# Side-chain changes in a nanobody against sigma-70

A lone phenylalanine sits among glutamines, charged residues and aliphatic side chains at a largely helical site on RNA polymerase subunit sigma-70 from Bacteroidota. All structures and effects described here are computed, and none is confirmed by experiment.

Target sequence: MEETDLIKGLQNKSHSAINYFVQLHQQFVFVLCVKMIHQREVAEEITQDVLIKCIKNINSFEGKSKLKTWVYSIAHHEVLNYLRKNKIPTTELMESIPIVDNEKNILDTFADKDMKLMIEHFFNQLPADQKELLILFYLNELSLKEIEAVTALSAANIRVKLFRARENFKNLLSEKDITLLNQIRYE

Starting nanobody: QVQLQESGGGLVQAGGSLRLSCAASRSISRALMTNWYRQPPGMQRELVATILSDDLTDYADSVKGRFTISRDRARNTVYLQMNSLKPEDTGVYYCNAWWFNTRRGVYNQYWGQGTQVTVSS

Predicted complex (target, then binder):
């Protein structure tokens, strides 16, 4: 089904369009929710709320971005609303650490595959905005342009925040975590 | 195992009414959507009515204004009220619900066994 046909079907509340929309977006919405929130039943509830909100509000989609980007924007806002309501910090932890432009860090030596494994196994200790950027970039494999549309950040700002997120993530890894990661990589 | 069980079918004369029930073994309030389908004799299964988790409803054009889908959360049951029945409404009516499988990260569809509705002239 082409995206334009899908959008028109959703506008008409076509059941086949709704089915296809849910099948197409359910998994990446859930990945964002479960990685950000950690509690699977809450992540399931938020995933469902996101999908329903997309279906109900498809007439608000202006077509200036891909549908997937618009779906991520809705998921982004729902996750942030949950985190704020539950007093989980979104930006503040580790914010004072400066970026050292000329200093090589441990994440520069890891391949994208290693970052994905690290995120899958160790990902609970970062500020919410840094976690989200790592999820969007490494797990959901969004381009910087797609991340701009979801987060309303500039590409330059995203690069800086991704660098900081990677640095903070490596600084939070314990010796045990690094040992376990090396063990996973060779098995 | 998740189960959906339809009831309330039967034989009715044209112009009559029936109320179908779909009882669920899993919380119907947590289903993304619950649907009624029908399969007319010798034809493919077709959608009749939908209710979403936020109570938004939609109907096939052929039944709009005559059929009403509703949910009773206390009884964990979805209903299809069918009024002004026509012979072309004859078929096996199936309940369908979508529940999230948290381990797989996807919705699964579940189906009942169906209930026969026969509308005579």
């Amino acid at each position: 089904m082409e995206e334009t046909d899908l959008i028109k079907g959703l506008q008409n509340k076509s059941h086949s369009a709704i089915n296809y929309f849910v099948q197409l977006h359910q998994q990446f919405v859930f990945v964002l929710c479960v990685k950000m929130i950690h509690q699977r039943e809450v992540a399931e509830e938020i995933t469902q709320d996101v999908l329903i909100k997309c279906i109900k509000n498809i007439n608000s989609f202006e077509g200036k971005s891909k549908l997937k980007t618009w779906v991520y924007s809705i998921a982004h806002h729902e996750v942030l609303n949950y985190l704020r309501k539950n007093k989980i910090p979104t930006t503040e932890l580790m914010e004072s650490i400066p970026i050292v432009d000329n200093e090589k860090n441990i994440l520069d030596t890891f391949a994208d595959k290693d970052m994905k494994l690290m995120i899958e196994h160790f990902f609970n200790q970062l500020p919410a905005d840094q976690k989200e950027l790592l999820i969007l970039f490494y797990l959901n494999e969004l381009s910087l342009k797609e991340i701009e549309a979801v987060t309303a950040l500039s590409a330059a700002n995203i690069r800086v925040k991704l660098f900081r997120a990677r640095e903070n993530f490596k600084n939070l890894l314990s010796e045990k975590d690094i040992t376990l990661l090396n063990q996973i990589r060779y098995e | 195992q998740v189960q959906l069980q339809e009831s309330g079918g039967g034989l009715v004369q044209a112009g009559g009414s029936l109320r179908l029930s779909c009882a669920a073994s899993r919380s119907i309030s947590r289903a993304l959507m619950t649907n009624w389908y029908r399969q007319p004799p010798g034809m493919q299964r077709e959608l009749v009515a939908t209710i979403l988790s936020d109570d938004l409803t939609d109907y096939a054009d052929s039944v709009k204004g005559r059929f009403t889908i509703s949910r009773d959360r206390a009884r964990n049951t979805v209903y299809l009220q069918m009024n002004s029945l026509k012979p072309e409404d004859t078929g096996v009516y199936y309940c369908n619900a979508w529940w999230f499988n948290t381990r797989r990260g996807v919705y699964n569809q579940y189906w009942g066994q169906g209930t026969q509705v026969t509308v005579s002239s």

Numbering is sequential along each chain and follows no antibody scheme. Each variant changes one binder residue in the parent, the best design so far, and only improvements are carried forward.

## 1. Tyr107 to Phe

Tyr107 in CDR3 lies against target Val22, Gln26 and Leu51, hydrogen bonds to Gln48 and makes a backbone hydrogen bond with Gln26. Once Phe is in the sequence, predicted affinity is far lower. The ring still meets target Gln26, Gln48 and Leu51, and binder Arg30 gains a salt bridge to target Glu45. The bond from position 107 to Gln48 disappears, however, suggesting that the hydroxyl matters.

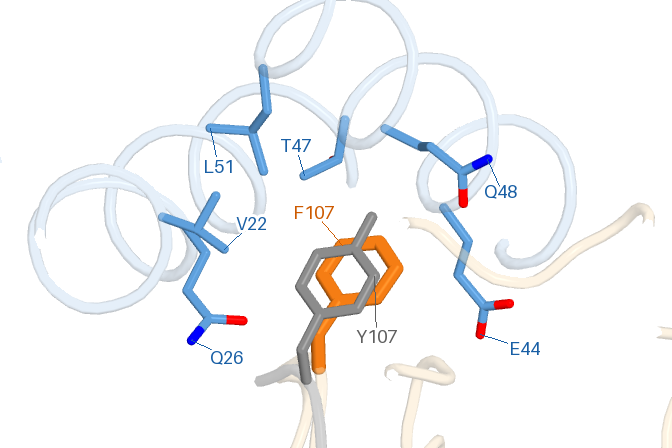
Tyr107 (gray) to Phe (orange), with target Val22, Gln26, Gln48 and Leu51 in blue. Throughout, dashed lines are the polar contacts of just the one model drawn; the text follows the consensus of the predictions, so the two can differ.

## 2. Phe100 to Arg

Phe100 in CDR3 rests on target Phe30 and Glu44. In this model, Arg appears to leave the nanobody much worse at binding. No reliable complex emerges. A possible charge pairing with Glu44 apparently cannot replace the contact between aromatic rings.

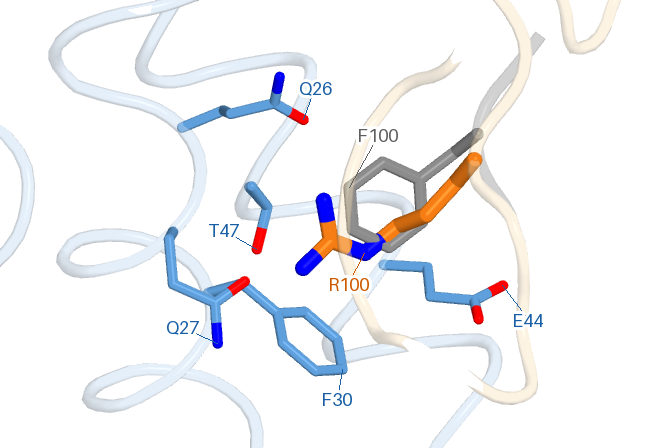
Phe100 to Arg, with target Phe30, Glu44 and Thr47.

## 3. Val106 to Asp

Val106 in CDR3 contacts target Gln26. Computationally, the Asp variant binds far less favorably than the parent. Its placement is uncertain, but partly burying a carboxylate where a nonpolar group sat is probably costly.

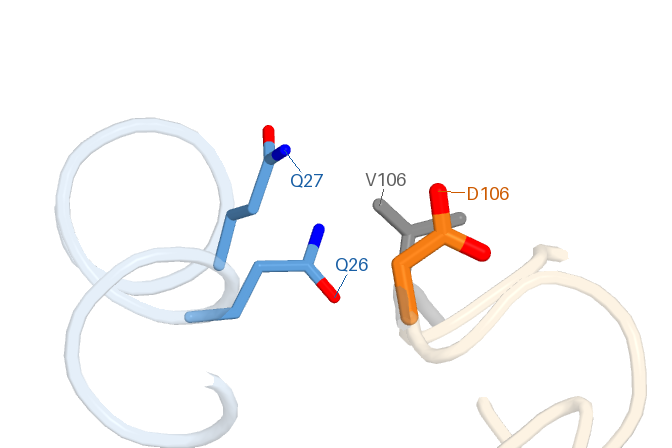
Val106 to Asp, with target Gln26 and Gln27.

## 4. Phe100 to Ser

This change removes the ring that meets target Phe30 and Glu44. With Ser in place, affinity is expected to fall sharply. The binder again lacks a dependable pose. Since a small polar residue and a long charged one both fare poorly, the large nonpolar surface likely matters.

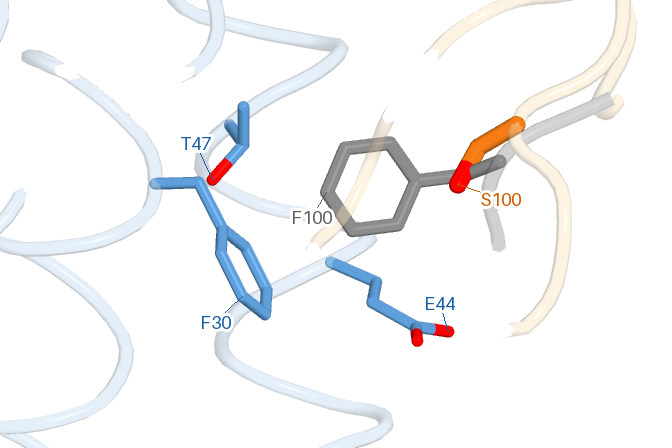
Phe100 to Ser, with target Phe30, Glu44 and Thr47.

## 5. Thr102 to Trp

Thr102 in CDR3 touches target Arg40, makes a backbone hydrogen bond with it and also hydrogen bonds to Glu44. Trp appears to make modelled binding much worse. The indole lies against both residues but keeps neither bond. Distant contacts shift too, with binder Tyr37 replacing Asn35 as the hydrogen-bond partner of target His15, so the bulk may displace the nanobody.

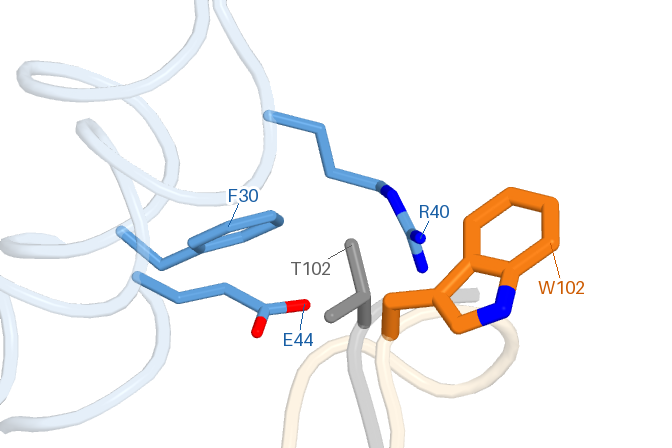
Thr102 to Trp, with target Phe30, Arg40 and Glu44.

## 6. Thr102 to Ile

Ile keeps the branching of Thr102 beside target Arg40 and Glu44 but has no hydroxyl. Computed binding compares very unfavorably with the parent's. The backbone bond to Arg40 survives and a contact with target Glu41 appears, while the Glu44 bond is lost. This charged patch seems to prefer a small polar residue.

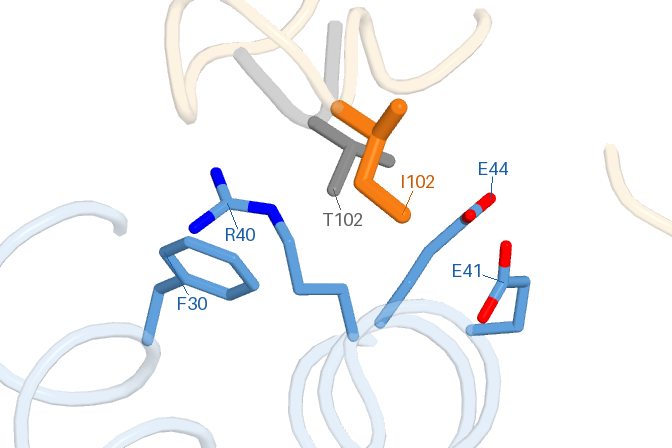
Thr102 to Ile, with target Arg40, Glu41 and Glu44.

## 7. Leu32 to Gln

Leu32 in CDR1 nestles against target Val22, Gln48 and Ile52. Once Gln replaces it, predicted affinity drops steeply. The variant cannot be placed with confidence, plausibly because an amide is poorly suited to this mostly nonpolar patch.

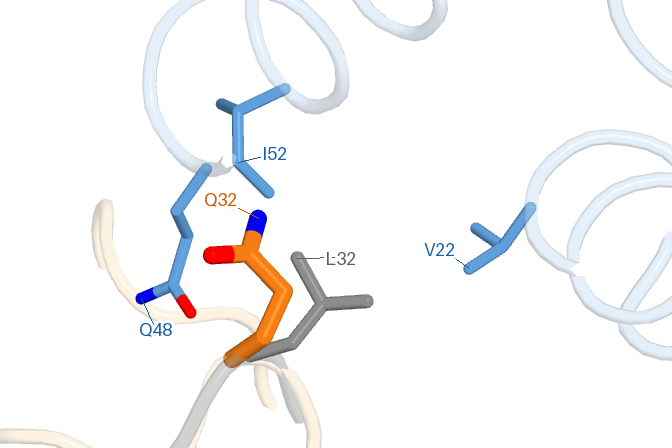
Leu32 to Gln, overlaid on the parent's pose, with target Val22, Gln48 and Ile52.

## 8. Leu32 to Phe

A ring now replaces the leucine that faces target Val22, Gln48 and Ile52. In this model, Phe appears to improve binding, and the variant becomes the parent. It keeps those contacts and reaches target Ile18, probably filling the hydrophobic patch more completely. Binder Met33 shifts from Ile18 to target His15. Binder Thr102 loses its hydrogen bond to target Glu44, so that bond alone may not explain the results at position 102.

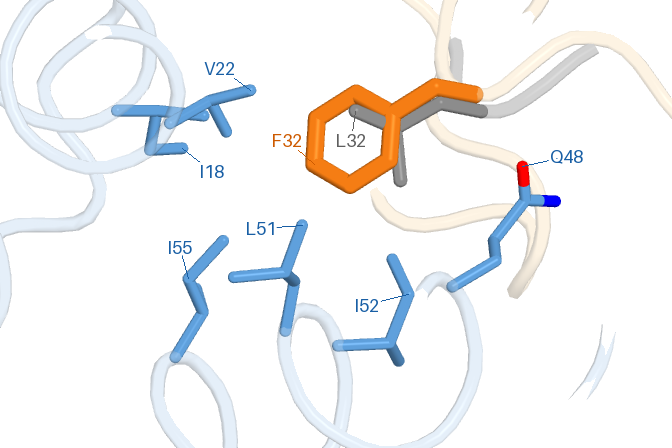
Leu32 to Phe, with target Ile18, Val22, Gln48 and Ile52.

## 9. Ser53 to Lys

Ser53 in CDR2 only grazes target Gln48 and Ile52. Computationally, the Lys variant binds much more weakly than the parent. Lys approaches target Glu45 without forming a salt bridge, and binder Phe32 trades target Ile18 for Leu51. These small shifts do not clearly explain the loss.

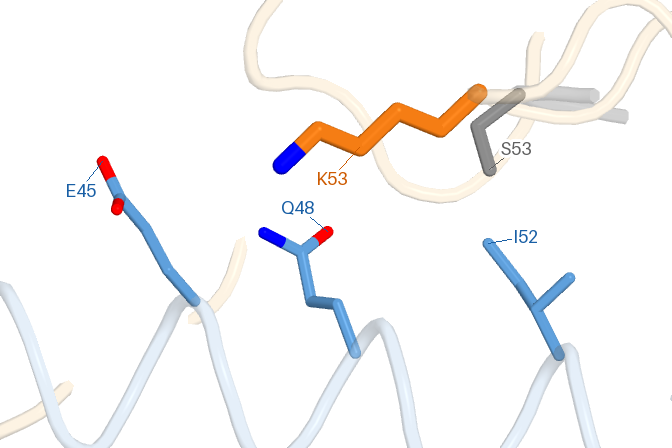
Ser53 to Lys, with target Glu45, Gln48 and Ile52.

## 10. Gly105 to Val

Gly105 in CDR3 makes only faint contact with target Gln26, Gln27 and Phe30. With Val in the sequence, expected affinity is far lower. Val does gain packing against Gln27 and Phe30, but its branched side chain may crowd the loop or strain a backbone shape that glycine allows.

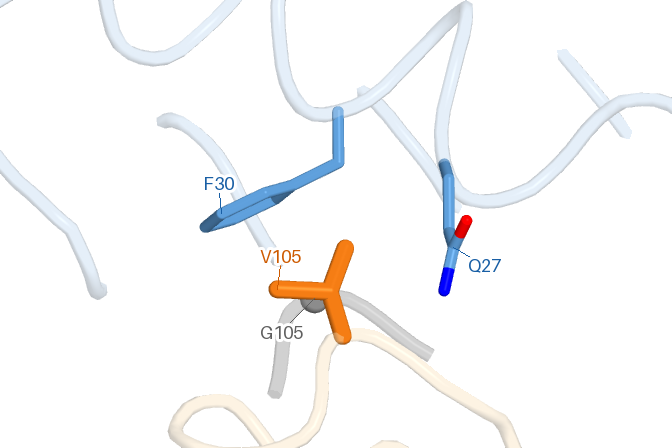
Gly105 to Val, with target Gln27 and Phe30.

## 11. Tyr107 to Lys

In the current parent, Tyr107 lies on target Val22 and Gln26 and keeps its bonds to Gln26 and Gln48. Lys appears to leave the modelled binder far worse at binding. No trustworthy pose results. A flexible, charged chain presumably replaces neither the flat ring nor its well-placed hydroxyl.

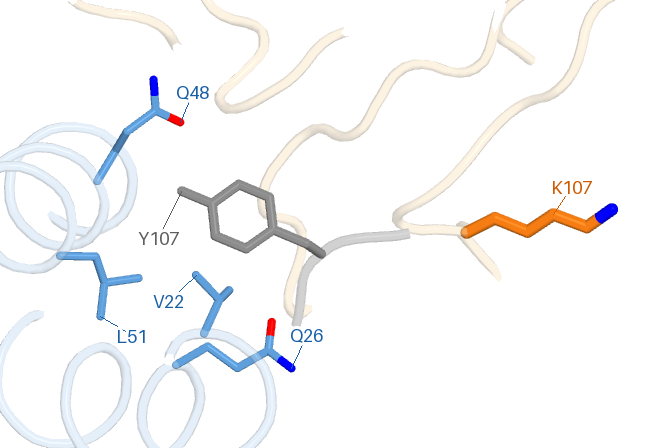
Tyr107 to Lys, overlaid on the parent's pose, with target Val22, Gln26, Gln48 and Leu51.

## 12. Asp58 to Asn

Asp58 in CDR2 just brushes target Lys13. Computationally, the Asn variant binds more favorably than the parent and takes its place. Asn hydrogen bonds to the backbone of Lys13. The likely reason is that an amide can donate a hydrogen to a backbone carbonyl, which a carboxylate cannot.

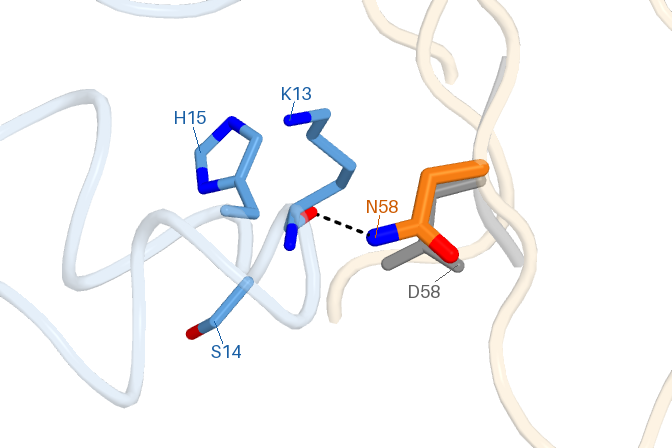
Asp58 to Asn, with target Lys13, Ser14 and His15.

## 13. Leu56 to Ile

Leu56 in CDR2 leans on target Lys13. Once Ile is present, predicted affinity is about the same, and Leu stays. Ile touches target Lys13 and Lys56, and binder Arg26 gains a salt bridge to target Glu44. The added contacts bring no evident benefit, and either isomer seems to serve.

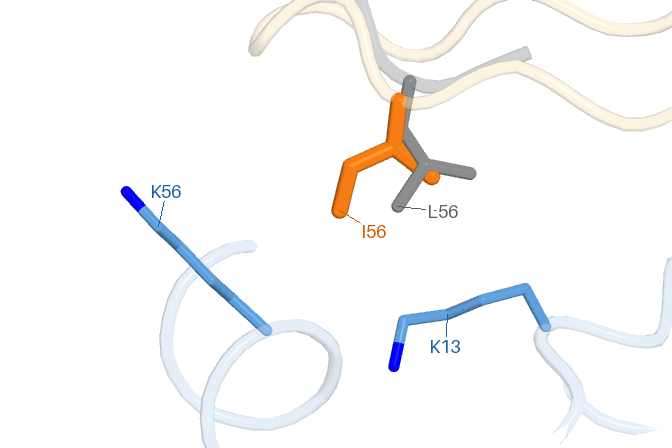
Leu56 to Ile, with target Lys13 and Lys56.

## 14. Gly105 to Leu

Leu adds a bulky side chain where Gly105 skims target Gln26, Gln27 and Phe30. In this model, binding appears much worse. Leu does contact Phe30, but lacks valine's branch next to the backbone, so size is the more likely problem shared by the two.

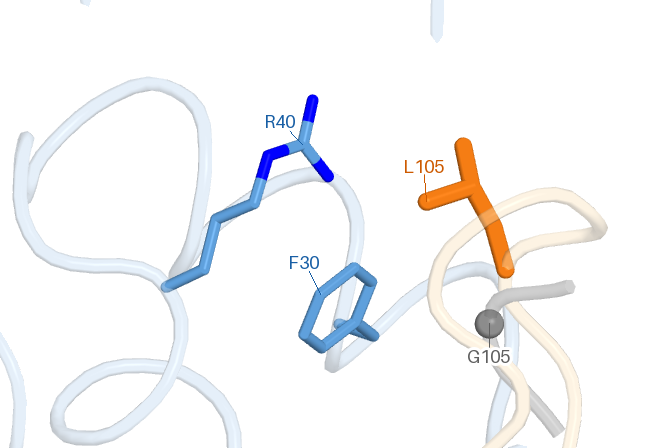
Gly105 to Leu, with target Phe30 and Arg40.

## 15. Gly105 to Ala

Ala adds a methyl group to the same glycine near target Gln26, Gln27 and Phe30. Computed binding is comparable to the parent's, and Gly stays. The methyl touches Phe30, consistent with room for a small side chain but little reward for it.

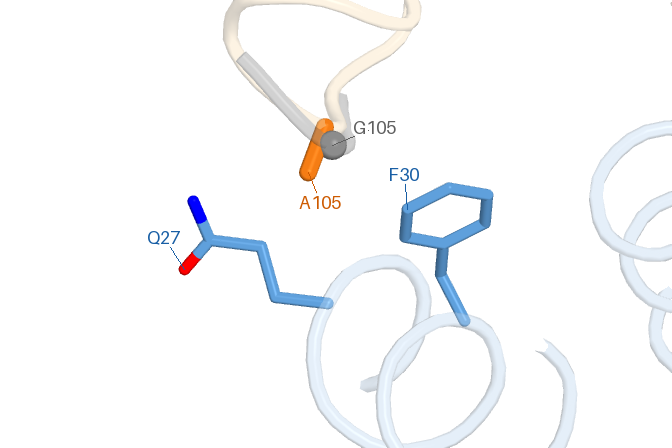
Gly105 to Ala, with target Gln27 and Phe30.

## 16. Asp54 to Gly

Asp54 in CDR2 contacts target Ile52 and forms a salt bridge with target Lys56. With Gly in place, predicted affinity is essentially unchanged, and Asp stays. Gly scarcely reaches Lys56, while binder Leu52 and Ser53 gain packing against target Ile18 and Ile52, respectively. Either these contacts compensate or the salt bridge may contribute little.

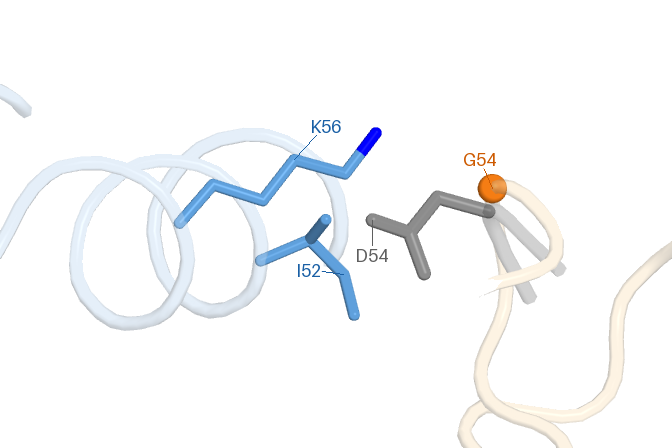
Asp54 to Gly, with target Ile52 and Lys56.

## Final design and target preferences

The best design carries Leu32 to Phe and Asp58 to Asn. It has a confidently modelled interface and is predicted to bind better than the starting nanobody.

Final sequence: QVQLQESGGGLVQAGGSLRLSCAASRSISRAFMTNWYRQPPGMQRELVATILSDDLTNYADSVKGRFTISRDRARNTVYLQMNSLKPEDTGVYYCNAWWFNTRRGVYNQYWGQGTQVTVSS

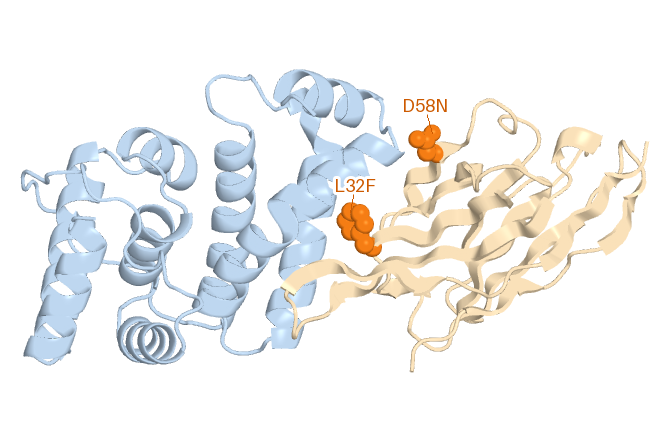
The final complex, with the target pale blue, the binder pale orange and the changed side chains, Phe32 and Asn58, as orange spheres.

The predictions favor aromatic residues at three binder positions: Phe32 on the patch around target Ile18, Val22 and Ile52, Phe100 against target Phe30, and Tyr107 with its hydroxyl available to target Gln48. They also favor a neutral hydrogen-bond donor at binder position 58 for the backbone of target Lys13, small polar Thr at 102, Val over Asp at 106, and Gly or Ala at 105. Binder positions 54 and 56 each tolerate the one change tried, while the residues facing target His15 remain untested.

The predictions disfavor polar or charged replacements at binder positions 32, 100 and 107, loss of the Tyr107 hydroxyl, large nonpolar side chains at 102 or 105, and Lys at 53. Added bulk appears to help on the target's aliphatic patch, whereas the tip of CDR3 is best kept small.